# Reading a minibinder interface on an HD domain protein

The target is an HD domain-containing protein from a Chloroflexota bacterium. The site is a mostly helical surface with short loops, mixing charged and nonpolar side chains, and the binder is a 90-residue miniprotein. All structures and binding changes here are computed predictions, not experimental observations.

Target sequence: MTQQLNDPLAIRERFAAEMTERPTKLQRHVKRVERGALRLAAVHELDRDVCAAAAVGHDLFRHCSDAELLALSRHYRVPITRDEEDAPIVLHGPLATAYSRKTLNVDHDVILDAIAYHTTAHPDYSPEALAVFLADKIDPKKVQRDPGLAAVAAAAEQDLYAAAALFLERRLSAQLNSGRPLHPLAVASRNAFLRRMT

Starting binder: MYKVRIMTLPDPDAKNPKPVTIPSKDFDEDDENYRGAYVVLIPPEDGKEKLSEYNFKSEEEAKEFIKKVKERVKETGMKVKIEKIEKEVL

Predicted starting complex, target first:
Amino acid sequence: MTQQLNDPLAIRERFAAEMTERPTKLQRHVKRVERGALRLAAVHELDRDVCAAAAVGHDLFRHCSDAELLALSRHYRVPITRDEEDAPIVLHGPLATAYSRKTLNVDHDVILDAIAYHTTAHPDYSPEALAVFLADKIDPKKVQRDPGLAAVAAAAEQDLYAAAALFLERRLSAQLNSGRPLHPLAVASRNAFLRRMT
Amino acid sequence: MYKVRIMTLPDPDAKNPKPVTIPSKDFDEDDENYRGAYVVLIPPEDGKEKLSEYNFKSEEEAKEFIKKVKERVKETGMKVKIEKIEKEVL
Repeated sequence: MTQQLNDPLAIRERFAAEMTERPTKLQRHVKRVERGALRLAAVHELDRDVCAAAAVGHDLFRHCSDAELLALSRHYRVPITRDEEDAPIVLHGPLATAYSRKTLNVDHDVILDAIAYHTTAHPDYSPEALAVFLADKIDPKKVQRDPGLAAVAAAAEQDLYAAAALFLERRLSAQLNSGRPLHPLAVASRNAFLRRMT
Repeated sequence: MYKVRIMTLPDPDAKNPKPVTIPSKDFDEDDENYRGAYVVLIPPEDGKEKLSEYNFKSEEEAKEFIKKVKERVKETGMKVKIEKIEKEVL
């Protein structure tokens, strides 16, 4: 019973049910991310069901305002530091993970980690989590607005680690050039992915 | 400006109550603008009422919002108290 409850397809269906109550544009985004993650899963011979579940569940609270993210994070006991108070949008990943665990009874570490860290990646990401991370960053709508992401999309067809490292390099470089702080997980992730690319 | 006040009320029979998203109108296709497209009713915390306030430019918008809240709370069973506070006239 517990094993069947945490089968990735069963988890995906719980996330899909939650998504029916979300804004139409967010539902479309999540479907595009799922299609992209499944495409990468096919190319790289990954677990399709894990990729699908993580993709469908990654943005459950992306529609929330700053005030709503803070209030929900307090409700679900997600840690809130000064950094989160200054930019509450960073809470939407950890909040989705806490909600999934507590309210949706999700107990799947790869899926939950893929959701929790999907804004920065994580140095210990599985290839499935990495595929979802990349699919989210190279969503066709995002590539339309930033054509430089086309290089990341092309690299993802060849080497997930090289693509993720390239994306993080672009983001970190922009943050350095604008005098903004770097997230420690983004730095650690890029270093880890450089060691793993071919 | 028309103010609508919504109080989410504790329900001792509800275990792990869910936040409730109130559908809204379509917005610009910009993905960065997902936020604020809907309203999220937050469950009451530890047996205490939770007050939320929403502002609208017209009475029609406020009435349509209240209608959506009433429909959604019937569907989900969340207990609410709705108070509409009209702005200063003209």

Each design is made from, and compared with, the best so far, called the template. Replaced residues always belong to the binder, and the residues they contact belong to the target.

## Design 1: E45N and R72Q

Loop residue Glu45 grazes the target's Arg74 and His75, while Arg72, in the first helix, packs against Glu21 and forms a salt bridge with it. Is the interaction likely to be reinforced by E45N and R72Q?

Result: No, likely undermined. The model cannot place this binder reliably, so its contacts are unknown. Losing the charge that pairs with Glu21 may matter, but the replacements are not tested separately. The starting binder remains the template.

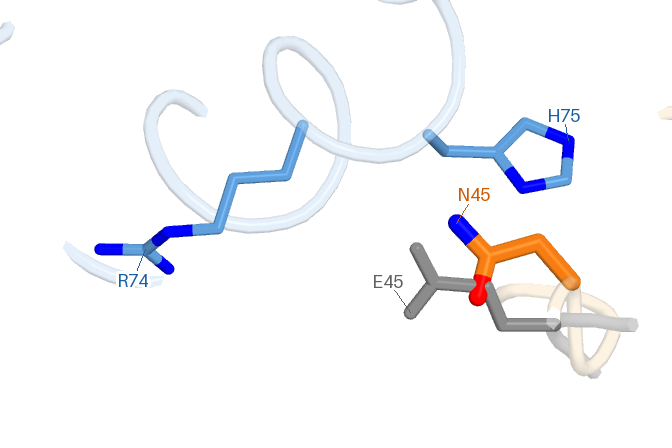
E45N near the target's Arg74 and His75, with the old side chain gray, the new one orange and target residues blue. Throughout, dashed lines are the polar contacts of just the one model drawn; the text counts only contacts that most of the models share.

## Design 2: P43G and E45R

Pro43 rests against the target's His75, in the same loop as Glu45. With P43G and E45R, is binding tightened or loosened?

Result: Loosened greatly, by the look of the prediction, and the template stays. Again no dependable pose emerges. Glycine may make the loop too flexible, and arginine may be repelled by the target's Arg74.

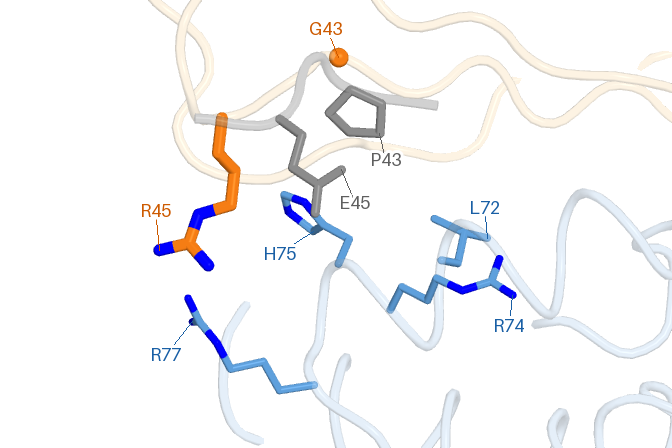
P43G and E45R with the target's Leu72, Arg74, His75 and Arg77.

## Design 3: T21Q and E45D

Thr21, on the second strand, packs against and hydrogen-bonds to the target's His63. Glu45 still only brushes Arg74 and His75. Say we introduce T21Q and E45D. Gain, loss, or no real change in binding?

Result: A predicted gain, and this becomes the template. Gln21 keeps the hydrogen bond, and Asp45 packs against His75. The binder's Pro19, Tyr38 and Val40 add packing, although Arg72 loses some. The shorter acid may fit better beside His75, but either replacement could be responsible.

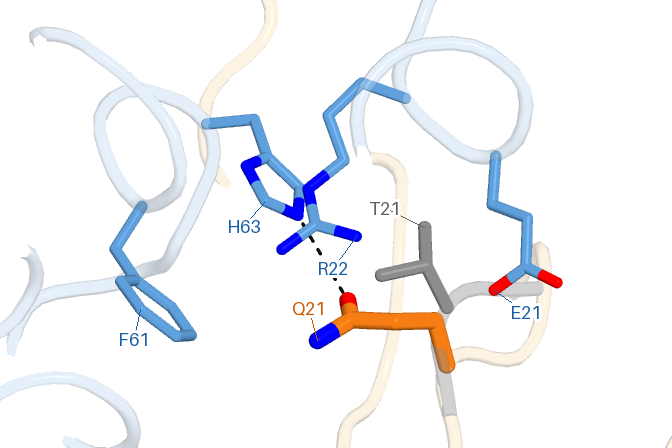
T21Q with the target's Glu21, Arg22, Phe61 and His63.

## Design 4: Q21H

The binder's Gln21 engages the target through its hydrogen bond to His63. Is the interaction likely to be reinforced by Q21H?

Result: Yes, likely reinforced, so His21 is carried forward. It hydrogen-bonds to both Arg22 and His63 and packs against Arg22 and Phe61. A flat ring with polar nitrogens seems to suit this spot because it supplies packing and hydrogen bonding together.

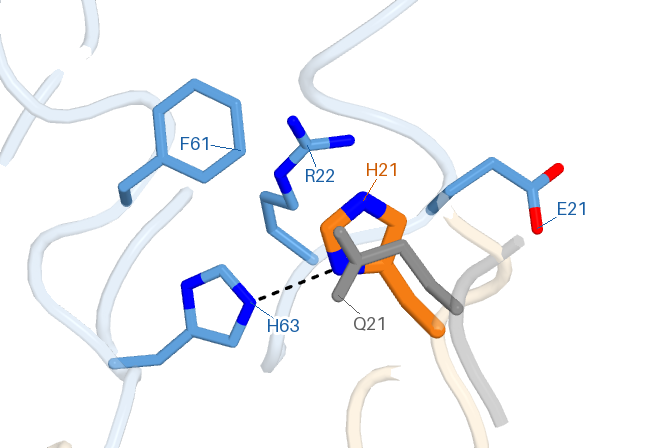
Q21H among the target's Glu21, Arg22, Phe61 and His63.

## Design 5: D30N and A37P

In a binder loop, Asp30 hydrogen-bonds through its backbone to the target's Lys25, and Ala37 packs against Pro23. With D30N and A37P, is binding tightened or loosened?

Result: Loosened, the model suggests, and neither is kept. Asn30 only grazes Arg145, and Pro37 has no lasting contact. The binder's Glu29 and Glu32 also lose salt bridges. Proline may distort the loop, or the missing charge may lessen its attraction to this basic patch.

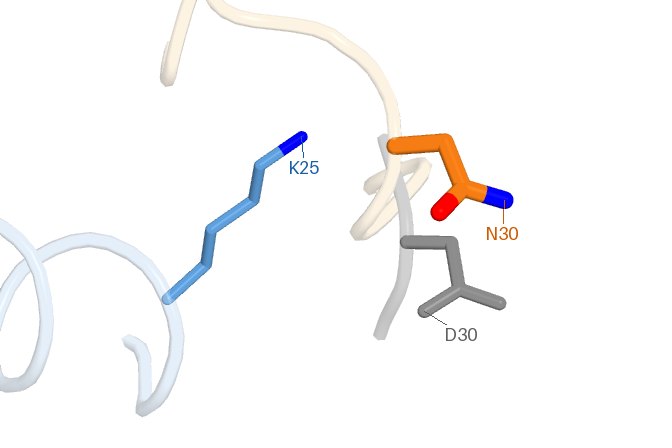
D30N beside the target's Lys25.

## Design 6: R35Y and Y38V

Loop residue Arg35 lies near the target's like-charged Arg62, forms a salt bridge with Asp66, hydrogen-bonds to the Cys64 backbone and packs against Ile89. Tyr38, on the third strand, contacts Arg22, Pro23 and His63. Say we make R35Y and Y38V. Gain, loss, or no real change?

Result: A predicted loss, leaving the template in place. Tyr35 merely skims His63, Cys64 and Ser65, while Val38 no longer reaches Arg22. Arginine's bonds may be worth more than any repulsion from Arg62, though the smaller valine could also explain the drop.

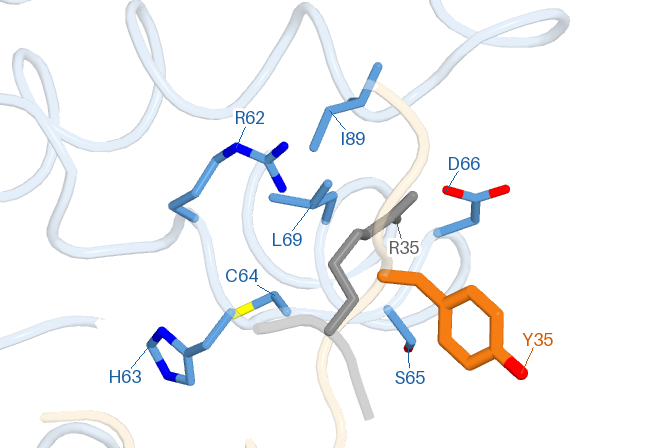
R35Y with the target's Arg62, His63, Cys64, Ser65, Asp66, Leu69 and Ile89.

## Design 7: D28G

Loop residue Asp28 makes glancing contact with the target's Lys25. Is the interaction likely to be reinforced by D28G?

Result: No, likely left as is, and the template is unchanged. Gly28 has no persistent contact. Salt bridges from the binder's Glu29 to Arg28 and Glu32 to Lys141 also disappear, suggesting that neither they nor the Asp28 side chain contribute much.

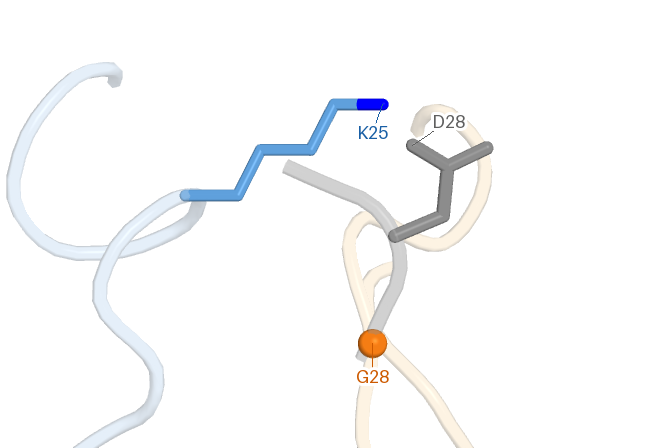
D28G near the target's Lys25.

## Design 8: F27M and E32M

In the same loop, Phe27 brushes the target's Pro23, and Glu32 forms salt bridges with Lys141 and Arg145. With F27M and E32M, is binding tightened or loosened?

Result: Seemingly neither, in the prediction, so the template stands. Met27 packs against Pro23, and Met32 against Arg145. New packing may offset the lost charge pairs, or those pairs may simply be worth little.

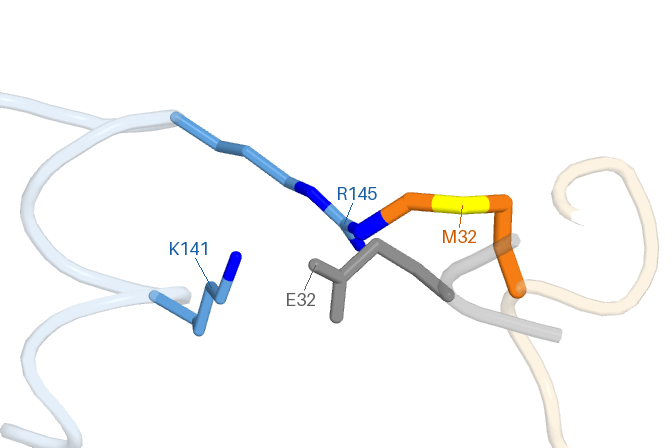
E32M with the target's Lys141 and Arg145.

## Design 9: H21T and Y38M

His21 hydrogen-bonds to the target's Arg22 and His63 and packs against Arg22 and Phe61. Tyr38 lies against Arg22, Pro23 and His63. Say we introduce H21T and Y38M. Gain, loss, or no real change?

Result: A large predicted loss, and both are dropped. Met38 keeps tyrosine's partners, whereas Thr21 hardly reaches Glu21, Arg22 or His63. That points toward the loss of histidine, consistent with Design 4, although methionine may also contribute.

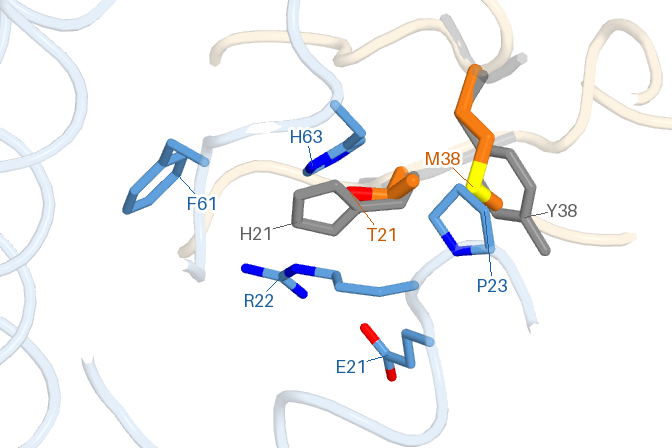
H21T and Y38M with the target's Glu21, Arg22, Pro23, Phe61 and His63.

## Design 10: F27Y and K57E

Phe27 lightly touches the target's Pro23, and Lys57, in another loop, has no regular target contact. Is the interaction likely to be reinforced by F27Y and K57E?

Result: Yes, likely reinforced, and both enter the template. Tyr27 packs against Pro23 and hydrogen-bonds to the Thr24 backbone, so its hydroxyl plausibly secures the ring. Glu57 makes no stable contact, but an indirect effect of its charge cannot be excluded.

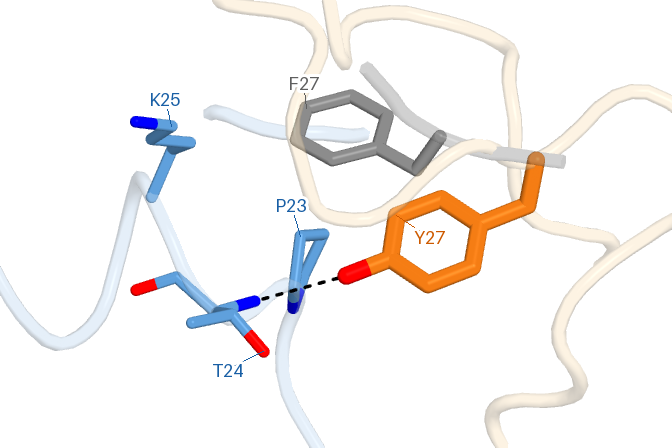
F27Y beside the target's Pro23, Thr24 and Lys25.

## Design 11: K18R and T76S

Loop residue Lys18 forms a salt bridge with the target's Glu18 and packs against Thr103. Thr76, in the first helix, has no steady partner. With K18R and T76S, is binding tightened or loosened?

Result: Tightened, by the look of the model, giving a new template. Arg18 pairs with Glu21 instead and packs against Tyr99, while the binder's His21 gains packing and a backbone hydrogen bond with Glu21. Arginine's broad charged tip may serve the acid and the aromatic ring at once. Ser76 stays out of contact, so any contribution from it is unexplained.

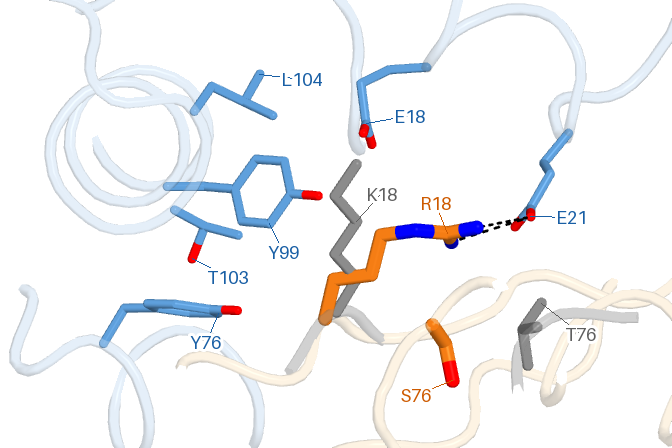
K18R and T76S with the target's Glu18, Glu21, Tyr76, Tyr99, Thr103 and Leu104.

## Design 12: R18Q and E32R

Arg18 engages the target's Glu21 and Tyr99, and Glu32 now forms salt bridges with Lys25 and Lys141. Say we make R18Q and E32R. Gain, loss, or no real change?

Result: A large predicted loss, so the template holds. Gln18 hydrogen-bonds to Glu18 and Tyr99 but cannot form a salt bridge, and the binder's His21 and Arg72 lose contacts with Glu21. Arg32 only skims Lys25 and Arg145. Since neutral methionine was tolerated at position 32, like-charge repulsion may add to the cost of losing Arg18.

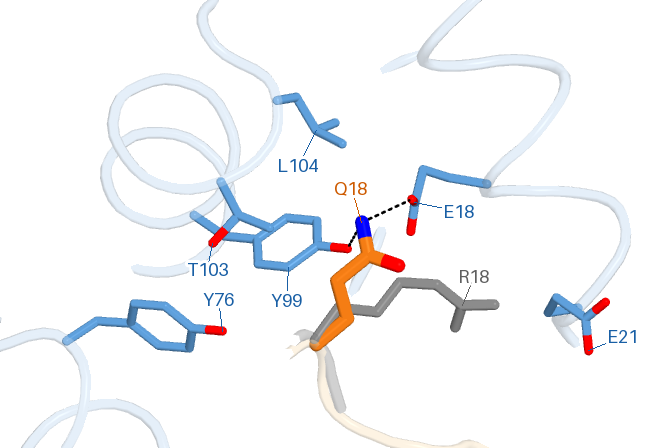
R18Q with the target's Glu18, Glu21, Tyr76, Tyr99, Thr103 and Leu104.

## Design 13: V40K

Val40, on the third strand, packs against the target's Glu68 and hydrogen-bonds to it through its backbone. Is the interaction likely to be reinforced by V40K?

Result: No, likely undermined severely, and valine stays. Despite the nearby acid, Lys40 finds no lasting partner. The binder's Ile42 also loses Ala71, and Pro43 loses its backbone hydrogen bond to His75. A compact, strand-favoring side chain probably seats this segment better than a long, charged one.

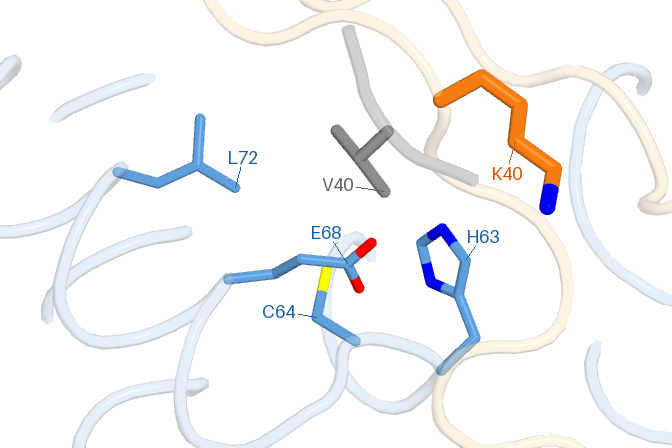
V40K with the target's His63, Cys64, Glu68 and Leu72.

## Design 14: Y38I and R72I

Tyr38 covers the target's Arg22, Pro23 and His63. The binder's Arg72 packs against Glu21 and hydrogen-bonds to its backbone. With Y38I and R72I, is binding tightened or loosened?

Result: Loosened sharply, according to the model, and neither is retained. Ile38 misses His63, and Ile72 has no sustained contact. The binder's Arg18 swings from Glu21 and Tyr99 to Glu18 and Thr103. Isoleucine may lack the reach needed at either position, but the effects cannot be separated.

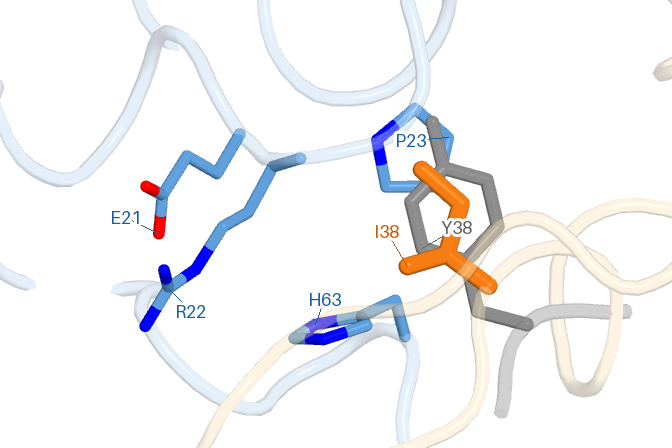
Y38I with the target's Glu21, Arg22, Pro23 and His63.

## Design 15: Y27F and D45E

Tyr27 packs against the target's Pro23 and hydrogen-bonds to the Thr24 backbone. Asp45 both packs against and hydrogen-bonds to His75. Say we introduce Y27F and D45E. Gain, loss, or no real change?

Result: A predicted loss, and the template is kept. Phe27 retains the packing without the hydrogen bond. Glu45 still touches His75 but bonds to its backbone, and the binder's Pro43 loses its own bond to His75. The missing hydroxyl, the longer acid or both may be responsible.

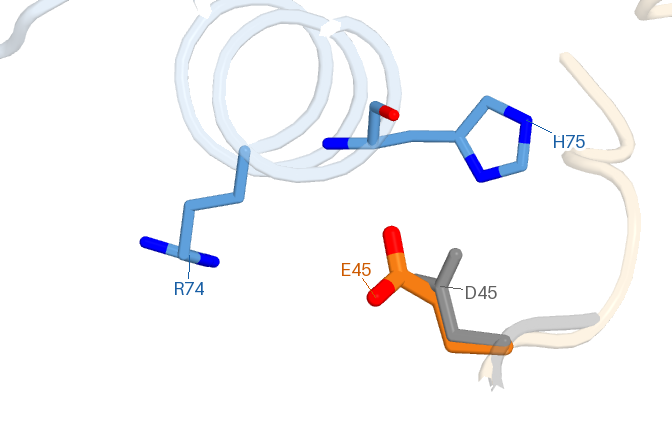
D45E beside the target's Arg74 and His75.

## Design 16: Y34H and I42V

Tyr34 packs against the target's Pro23, Lys25, Leu26 and His63. In another loop, Ile42 contacts Ala71, Leu72 and His75. Is the interaction likely to be reinforced by Y34H and I42V?

Result: No, likely undermined badly, so both are discarded. His34 keeps only Lys25, Val42 loses His75, and the binder's Pro43 again loses its hydrogen bond. Both replacements are smaller and probably leave gaps in the packing.

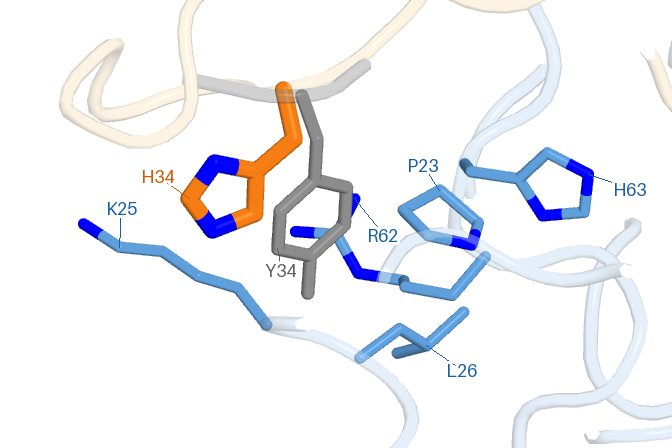
Y34H with the target's Pro23, Lys25, Leu26, Arg62 and His63.

## The final design

Design 11 is the best overall, carrying K18R, T21H, F27Y, E45D, K57E and T76S relative to the start. It is predicted to bind far better than the starting binder, and its interface is modelled with confidence.

Final binder: MYKVRIMTLPDPDAKNPRPVHIPSKDYDEDDENYRGAYVVLIPPDDGKEKLSEYNFESEEEAKEFIKKVKERVKESGMKVKIEKIEKEVL

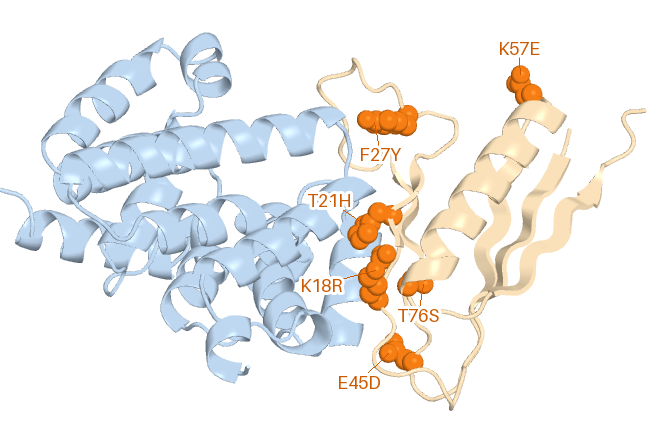
The final complex, with the target pale blue, the binder pale orange and side chains that differ from the start as orange spheres.

## What this target wants

The clearest preferences come from single replacements. The predictions favor histidine at binder position 21, packing and hydrogen bonding among the target's Arg22, Phe61 and His63, and compact valine rather than lysine at position 40, against Glu68.

The other preferences rest on paired replacements and are less certain. The predictions favor arginine at binder positions 18 and 72, around the target's Glu21, and at 35, reaching Asp66. They favor tyrosines at 27, 34 and 38, surrounding the target's Pro23. Beside the target's His75, they favor the binder's Ile42, Pro43 and the short acid Asp45.

Binder position 28 tolerates glycine, and position 32 appears to tolerate a neutral side chain. The predictions argue against shrinking the well-packed residues, putting proline at binder position 37 or glycine at 43, and placing a positive charge at 32 or 45, near the target's own basic residues.